Client: What part of the target does this nanobody cover?

Consultant: It covers a patch made of one side of a helix, a strand, and the proline-containing loop that follows it, on an SCP2 domain-containing protein from Alphaproteobacteria. The structures are predictions, and every binding outcome is computed from them rather than measured.

Client: Here is the target sequence: MKIDEIIEAAQARENDLKLLNHTVLFDLEEDGKILMDASGDDLKITLNPPNDEAETTLILSKENMEELITGELSPMVAFTMGKVKVLGSKGVALKLSGLLEN

And here is the starting nanobody: EVQLVESGGGVVQPGGSLRLSCAASGSPISSLNMYWYRQAAGIERELIATILSSGAIDYVDSVKGRFTISRDNSENTMYLQMNSLRAEDTGLYYCAAEQILPFYSTWYWGQGTLVTVSS

Modelled complex:
């Protein structure tokens, strides 16, 4: 998927993802940075934001993010196999993994 | 999709002036929120000036009265006129554009142009 399509797929899961109540930065390395702000009433996604500070940053490939959003990759498998590196709050990352699972 | 190219940076004495340009392509700048950021060594990028698609303009206090943001929609180019330059204005100056889309917003960044105010 192109990064725009990955973001649109994430927005299609807004009702689940907005329950996170936190902000997470997805650092896709060479492919860019996606800021997912679930701290308010709506899910707000920004590609390549001006401020890339977040309490929780997930470093992963674009392909792994696509598979997480589509459900082809289990979040638990992704974290266990080192496909996602977590900087900051592991509690927020764990909560996010639960929201991505079904 | 939107590309931004800054120019006009250089070396200038304190009290001097420079005019920066940001040439945009891929979208009309009249449809974008446009920004100037700067970054000094070892510091985060800081927002210094804004011109919204509506034409609304804002500045941070440290540059107010010295810097003027403008745009020329027919040339698809944004400008930053910098007067009364000080040593603390030294840094890498970036133009940025925010495109608001139905499902997300996206930011585009230029490569930066270096401004050095030598004392």
């Amino acid at each position: 998927m192109k990064i725009d399509e990955i973001i649109e797929a994430a927005q299609a899961r807004e009702n689940d993802l907005k329950l996170l109540n936190h902000t997470v930065l997805f650092d896709l390395e060479e492919d860019g940075k996606i800021l997912m702000d679930a701290s308010g009433d709506d899910l707000k996604i920004t590609l390549n934001p001006p401020n890339d500070e977040a309490e929780t940053t997930l470093i992963l490939s674009k392909e792994n993010m696509e598979e997480l959003i589509t459900g082809e990759l289990s979040p638990m498998v992704a974290f266990t196999m080192g496909k996602v590196k977590v900087l900051g709050s592991k509690g927020v990352a764990l909560k996010l993994s639960g929201l991505l699972e079904n | 999709e939107v590309q931004l190219v800054e120019s006009g940076g250089g070396v200038v004495q304190p009290g001097g002036s420079l005019r920066l340009s940001c040439a945009a392509s891929g979208s009309p700048i009249s449809s974008l929120n446009m920004y100037w950021y700067r970054q000094a060594a070892g510091i985060e990028r800081e927002l210094i000036a804004t011109i919204l698609s509506s034409g609304a303009i804002d500045y941070v206090d440290s540059v107010k009265g010295r810097f003027t943001i403008s745009r020329d929609n027919s040339e698809n180019t944004m400008y930053l006129q910098m007067n009364s330059l000080r040593a603390e204005d030294t840094g890498l100056y970036y133009c940025a554009a925010e495109q608001i889309l139905p499902f997300y917003s996206t930011w585009y960044w230029g490569q930066g142009t270096l401004v050095t105010v030598s004392s």

How do they meet?

Consultant: Numbering sequentially along each chain, binder residues 103 to 107, in CDR3, run from the target's helix along its strand, Ile45 to Leu47. The binder's framework residues Tyr37, Arg45 and Trp109 meet the target loop around Pro50.

Client: What happens on changing binder serine 105 to isoleucine?

Consultant: The modelled interface improves greatly, and this mutant becomes the current lead. Both residues form backbone hydrogen bonds with target Ile45 and Leu47. Serine also hydrogen-bonds to target Thr46, whereas isoleucine packs against it. Isoleucine branches at its beta carbon, which favors an extended backbone, so it probably supports the strand pairing while adding nonpolar contact.

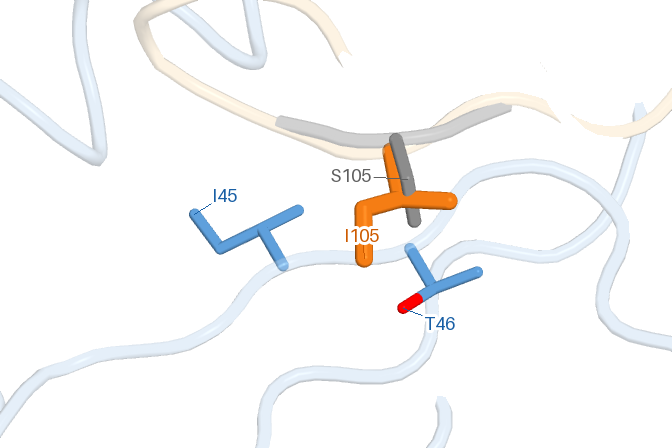
Serine 105 to isoleucine, with the old side chain gray, the new one orange, and target Ile45 and Thr46 blue. These views use one predicted model apiece and draw its polar contacts as dashes; some don't hold up in repeat predictions, and the text doesn't count them.

Client: What about its neighbor, tyrosine 104 to phenylalanine?

Consultant: That edit is predicted to be damaging, so tyrosine stays. Either ring lies against target Asp4, Ile7, Ile45 and Leu47, bridging helix and strand. Only the hydroxyl is removed, and the contacts do not explain the loss.

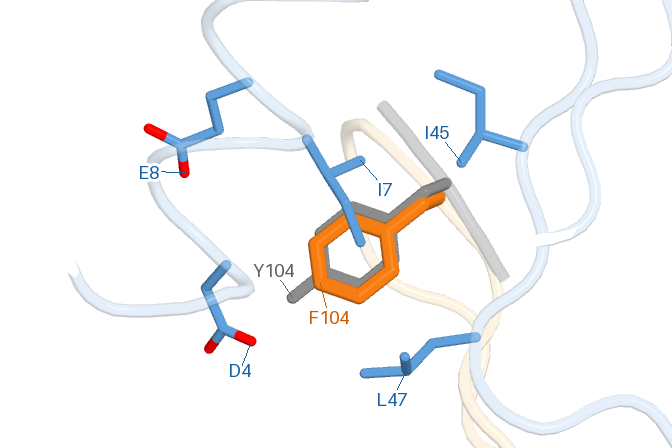
Tyrosine 104 to phenylalanine, among target Asp4, Ile7, Glu8, Ile45 and Leu47.

Client: And binder phenylalanine 103 to leucine?

Consultant: This mutant is predicted to bind more tightly and takes over as the current lead. The backbone hydrogen bond to target Gln11 persists, and leucine adds packing against Glu8 and Gln11 that phenylalanine lacks in the preceding lead. The smaller side chain may settle more easily against the helix.

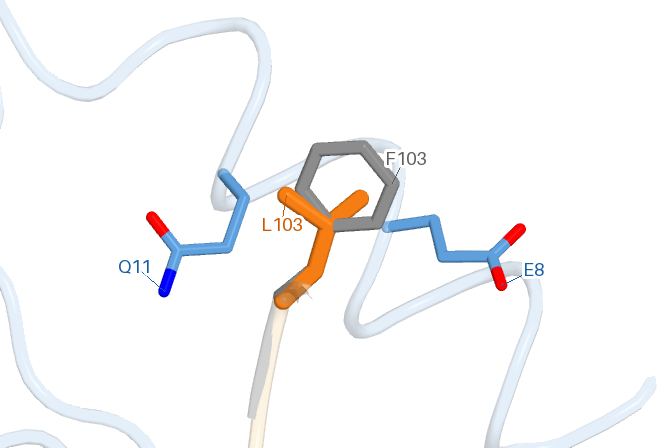
Phenylalanine 103 to leucine, beside target Glu8 and Gln11.

Client: How does the binder fare with tryptophan 107 to serine?

Consultant: The modelled interface deteriorates sharply, and tryptophan is kept. Trp107 pairs its backbone with target Leu47 and spreads its rings over Asn48, Pro49 and Pro50. The serine mutant cannot be placed reliably on the target, so its contacts are unknown, but losing that broad cover is a likely cause.

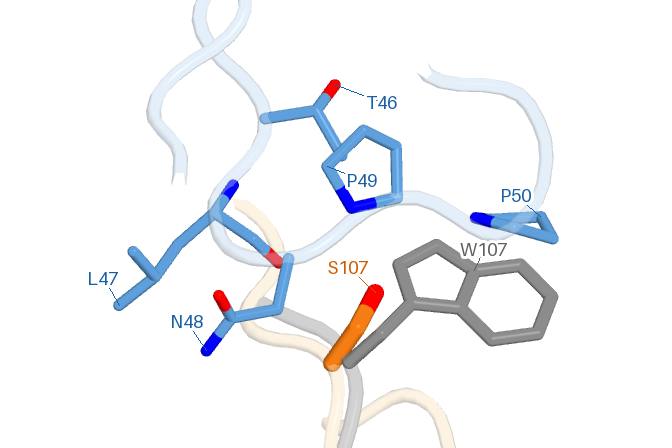
Tryptophan 107 to serine, overlaid on the earlier design's pose, with target Thr46 through Pro50.

Client: What does threonine 106 to leucine do?

Consultant: The mutant is predicted to bind more weakly, leaving the current lead unchanged. Both binder side chains touch target Leu47, so the larger leucine gains no new partner. Its bulk may be awkward here.

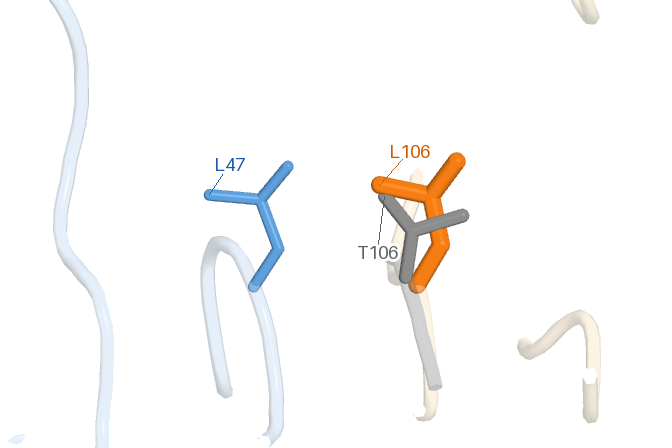
Threonine 106 to leucine, next to target Leu47.

Client: How about tryptophan 107 to isoleucine?

Consultant: It is predicted to be severely damaging and is not carried forward. Isoleucine keeps the backbone bond to target Leu47 and leans on Thr46, but gives up Asn48, Pro49 and Pro50. Binder Glu44 and Arg45 pick up contacts with target Asn51, which apparently cannot compensate. Hydrophobic character alone seems insufficient at this position.

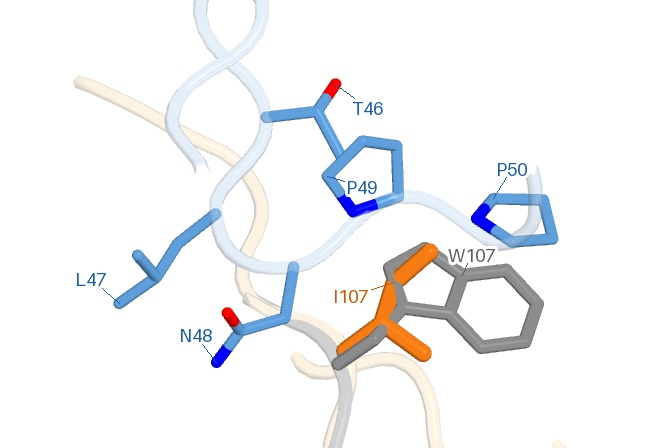
Tryptophan 107 to isoleucine, alongside target Thr46 through Pro50.

Client: And threonine 106 to alanine?

Consultant: The edit is predicted to be advantageous, and it joins Leu103 and Ile105 in the current lead. Alanine still touches target Leu47 with just a methyl group, and binder Tyr104 regains a contact with that same leucine. A smaller residue may let the neighboring CDR3 residues sit closer.

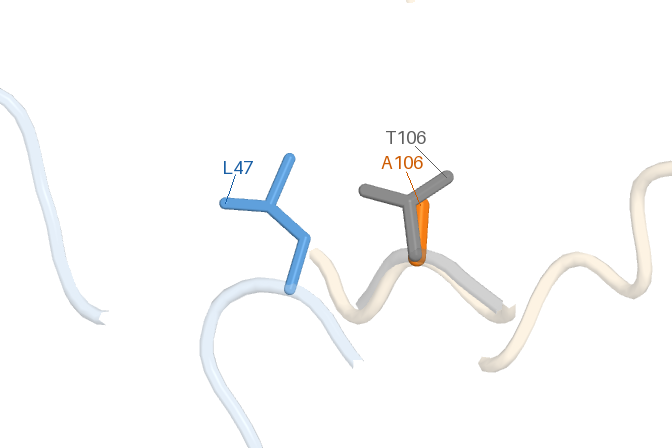
Threonine 106 to alanine, next to target Leu47.

Client: What follows from alanine 106 to methionine?

Consultant: Binding is predicted to be much weaker, so alanine remains. Methionine also reaches target Leu47, but binder Leu103 loses its packing against target Glu8, and binder Tyr104 loses target Asp4 and Leu47. This suggests that the long side chain pushes nearby residues out of place.

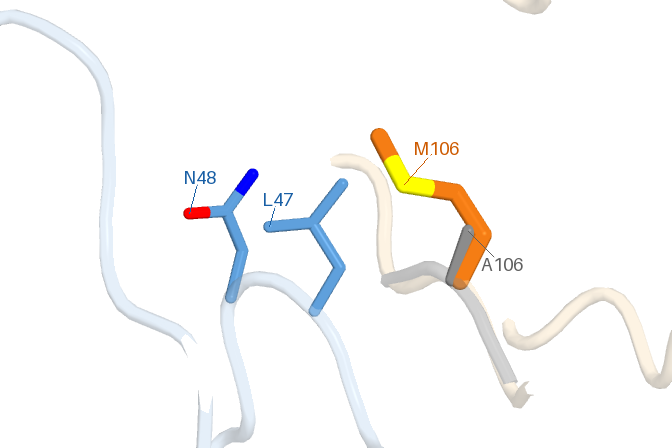
Alanine 106 to methionine, near target Leu47 and Asn48.

Client: What is the result for tryptophan 107 to threonine?

Consultant: The modelled interface deteriorates badly, and the current lead stands. No dependable binding arrangement emerges for this mutant. Threonine suits strands, but is presumably too small to replace the indole across target Asn48, Pro49 and Pro50.

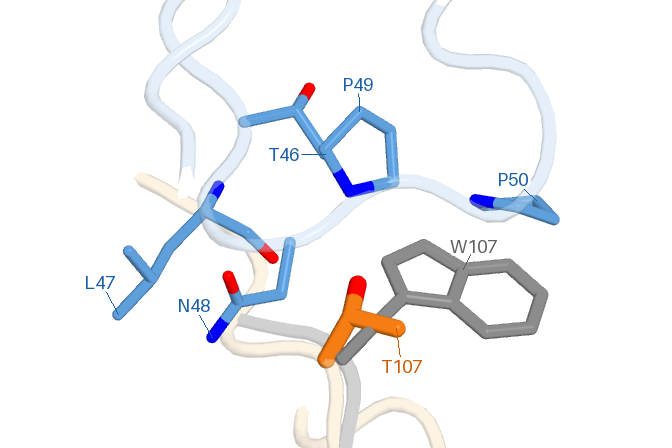
Tryptophan 107 to threonine, overlaid on the earlier design's pose, with target Thr46 through Pro50.

Client: Suppose the edit is binder isoleucine 105 to aspartate?

Consultant: That is predicted to be damaging, and isoleucine stays. The backbone bonds to target Ile45 and Leu47 survive, but the packing against Thr46 disappears. A short, charged side chain offers little nonpolar surface and is generally less suited to a strand, either of which could contribute.

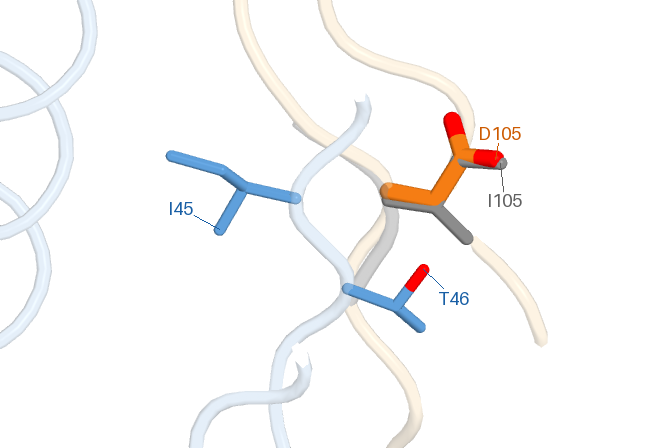
Isoleucine 105 to aspartate, beside target Ile45 and Thr46.

Client: And isoleucine 105 to leucine?

Consultant: This mutant is predicted to bind more weakly and is set aside. Leucine keeps both backbone bonds and the contact with target Thr46, so the contacts give no explanation. Moving the branch away from the beta carbon may reduce the preference for an extended backbone.

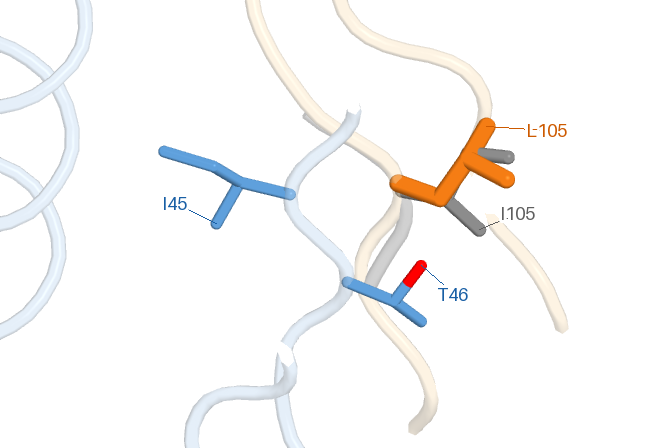
Isoleucine 105 to leucine, beside target Ile45 and Thr46.

Client: What about isoleucine 105 to methionine?

Consultant: The modelled interface deteriorates, so the current lead keeps Ile105. Methionine preserves the pairing with target Ile45 and Leu47 but no longer rests against Thr46. A flexible, unbranched chain seems a poor substitute for isoleucine's compact shape.

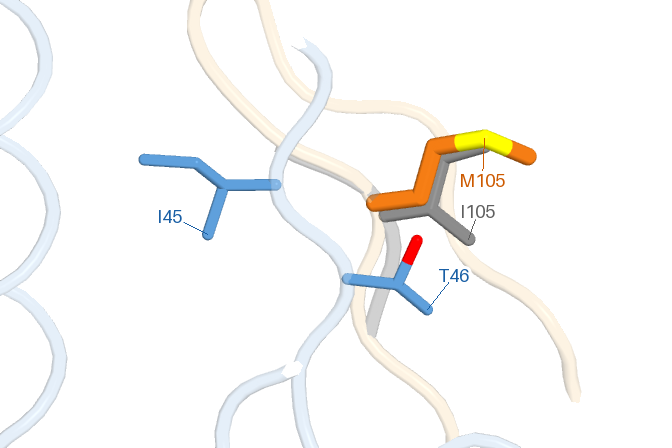
Isoleucine 105 to methionine, beside target Ile45 and Thr46.

Client: How does binder leucine 103 to lysine turn out?

Consultant: Weaker binding is predicted, and leucine is retained. Lysine keeps the backbone hydrogen bond to target Gln11 but loses the packing against Glu8. Although lysine and glutamate carry opposite charges, no salt bridge appears in the model.

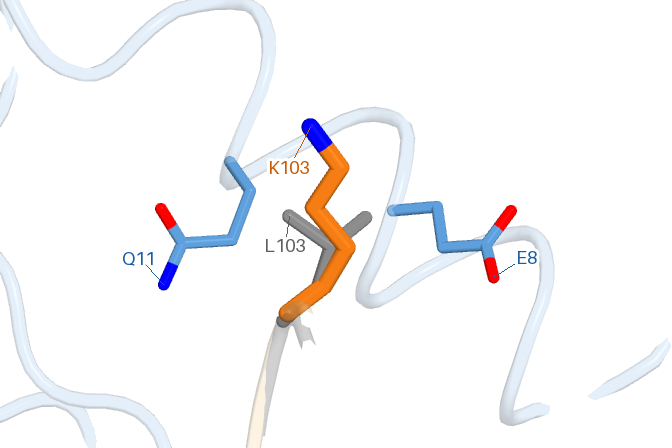
Leucine 103 to lysine, near target Glu8 and Gln11.

Client: And leucine 103 to tyrosine?

Consultant: The edit is predicted to be damaging and is not adopted. Tyrosine keeps the backbone bond and lies against both target Glu8 and Gln11, while leucine in the current lead packs only against Glu8. Contacts therefore do not account for the result, though phenylalanine also trails leucine, suggesting that rings fit this spot less well.

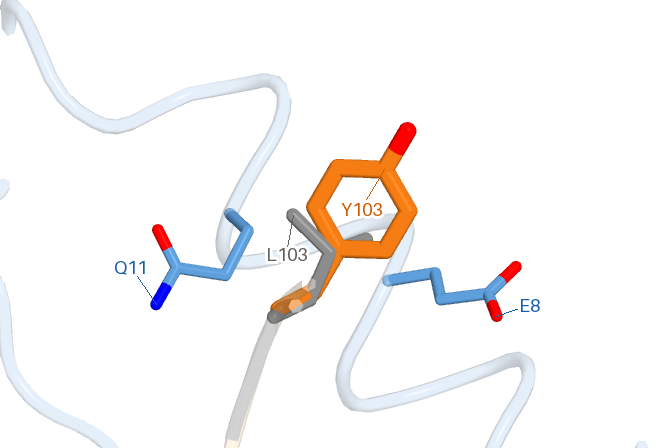
Leucine 103 to tyrosine, near target Glu8 and Gln11.

Client: What does tyrosine 104 to phenylalanine do now that the binder carries Leu103 and Ala106?

Consultant: Here it is predicted to be tolerated, with essentially no change, and the current lead keeps tyrosine. Both rings again contact target Asp4, Ile7, Ile45 and Leu47. Since the same edit is unfavorable in the earlier background, the hydroxyl's value may depend on its neighbors, or the difference may reflect variation between predictions.

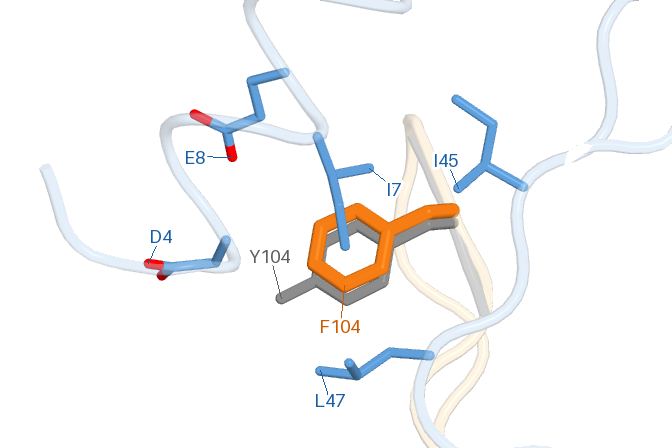
Tyrosine 104 to phenylalanine, among target Asp4, Ile7, Glu8, Ile45 and Leu47.

Client: What happens with tryptophan 107 to asparagine?

Consultant: The mutant is predicted to bind far more weakly, so tryptophan stays. Its placement on the target is too uncertain to describe contacts. A small polar amide probably cannot reproduce the broad contact that tryptophan makes with target Asn48 and the two prolines.

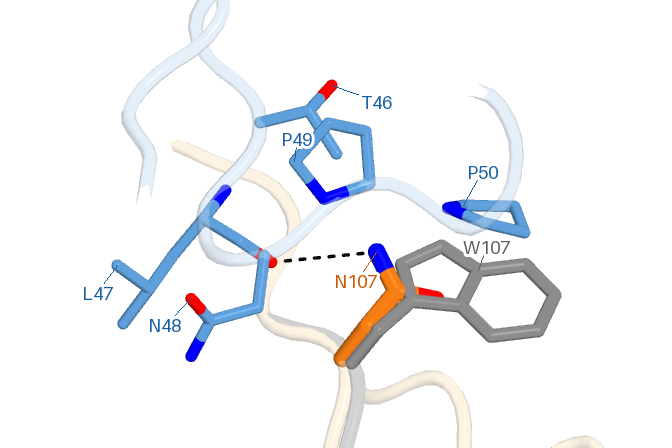
Tryptophan 107 to asparagine, with target Thr46 through Pro50.

Client: Which design comes out best overall?

Consultant: It is the one combining serine 105 to isoleucine, phenylalanine 103 to leucine and threonine 106 to alanine. It is predicted to bind much more tightly than the start, and its interface is modelled with confidence.

Its sequence is: EVQLVESGGGVVQPGGSLRLSCAASGSPISSLNMYWYRQAAGIERELIATILSSGAIDYVDSVKGRFTISRDNSENTMYLQMNSLRAEDTGLYYCAAEQILPLYIAWYWGQGTLVTVSS

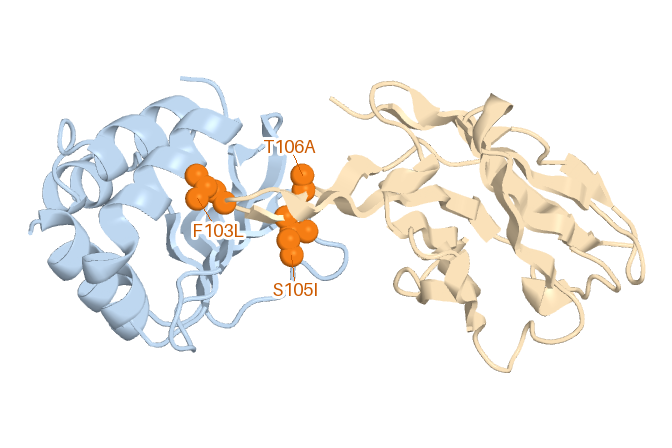
The whole final complex, with the target pale blue, the binder pale orange, and side chains that differ from the start as orange spheres.

Client: So what does this target want from a binder?

Consultant: The predictions favor a CDR3 that pairs its backbone with target Ile45 and Leu47, flanked by aromatic side chains. Binder Trp107 covers the target's proline loop, and every replacement examined is strongly unfavorable. Binder Tyr104 spans helix and strand, with phenylalanine matching it only in the final background. Framework Tyr37 and Trp109 also rest against target Pro50, while binder Glu44 sits near the like-charged target Glu53, but no edit tests their importance.

Elsewhere in CDR3, the models prefer aliphatic leucine at 103, beta-branched isoleucine at 105 and small alanine at 106. They argue against phenylalanine, tyrosine or lysine at 103, against serine, aspartate, leucine or methionine at 105, against bulk at 106, and most consistently against giving up the tryptophan at 107.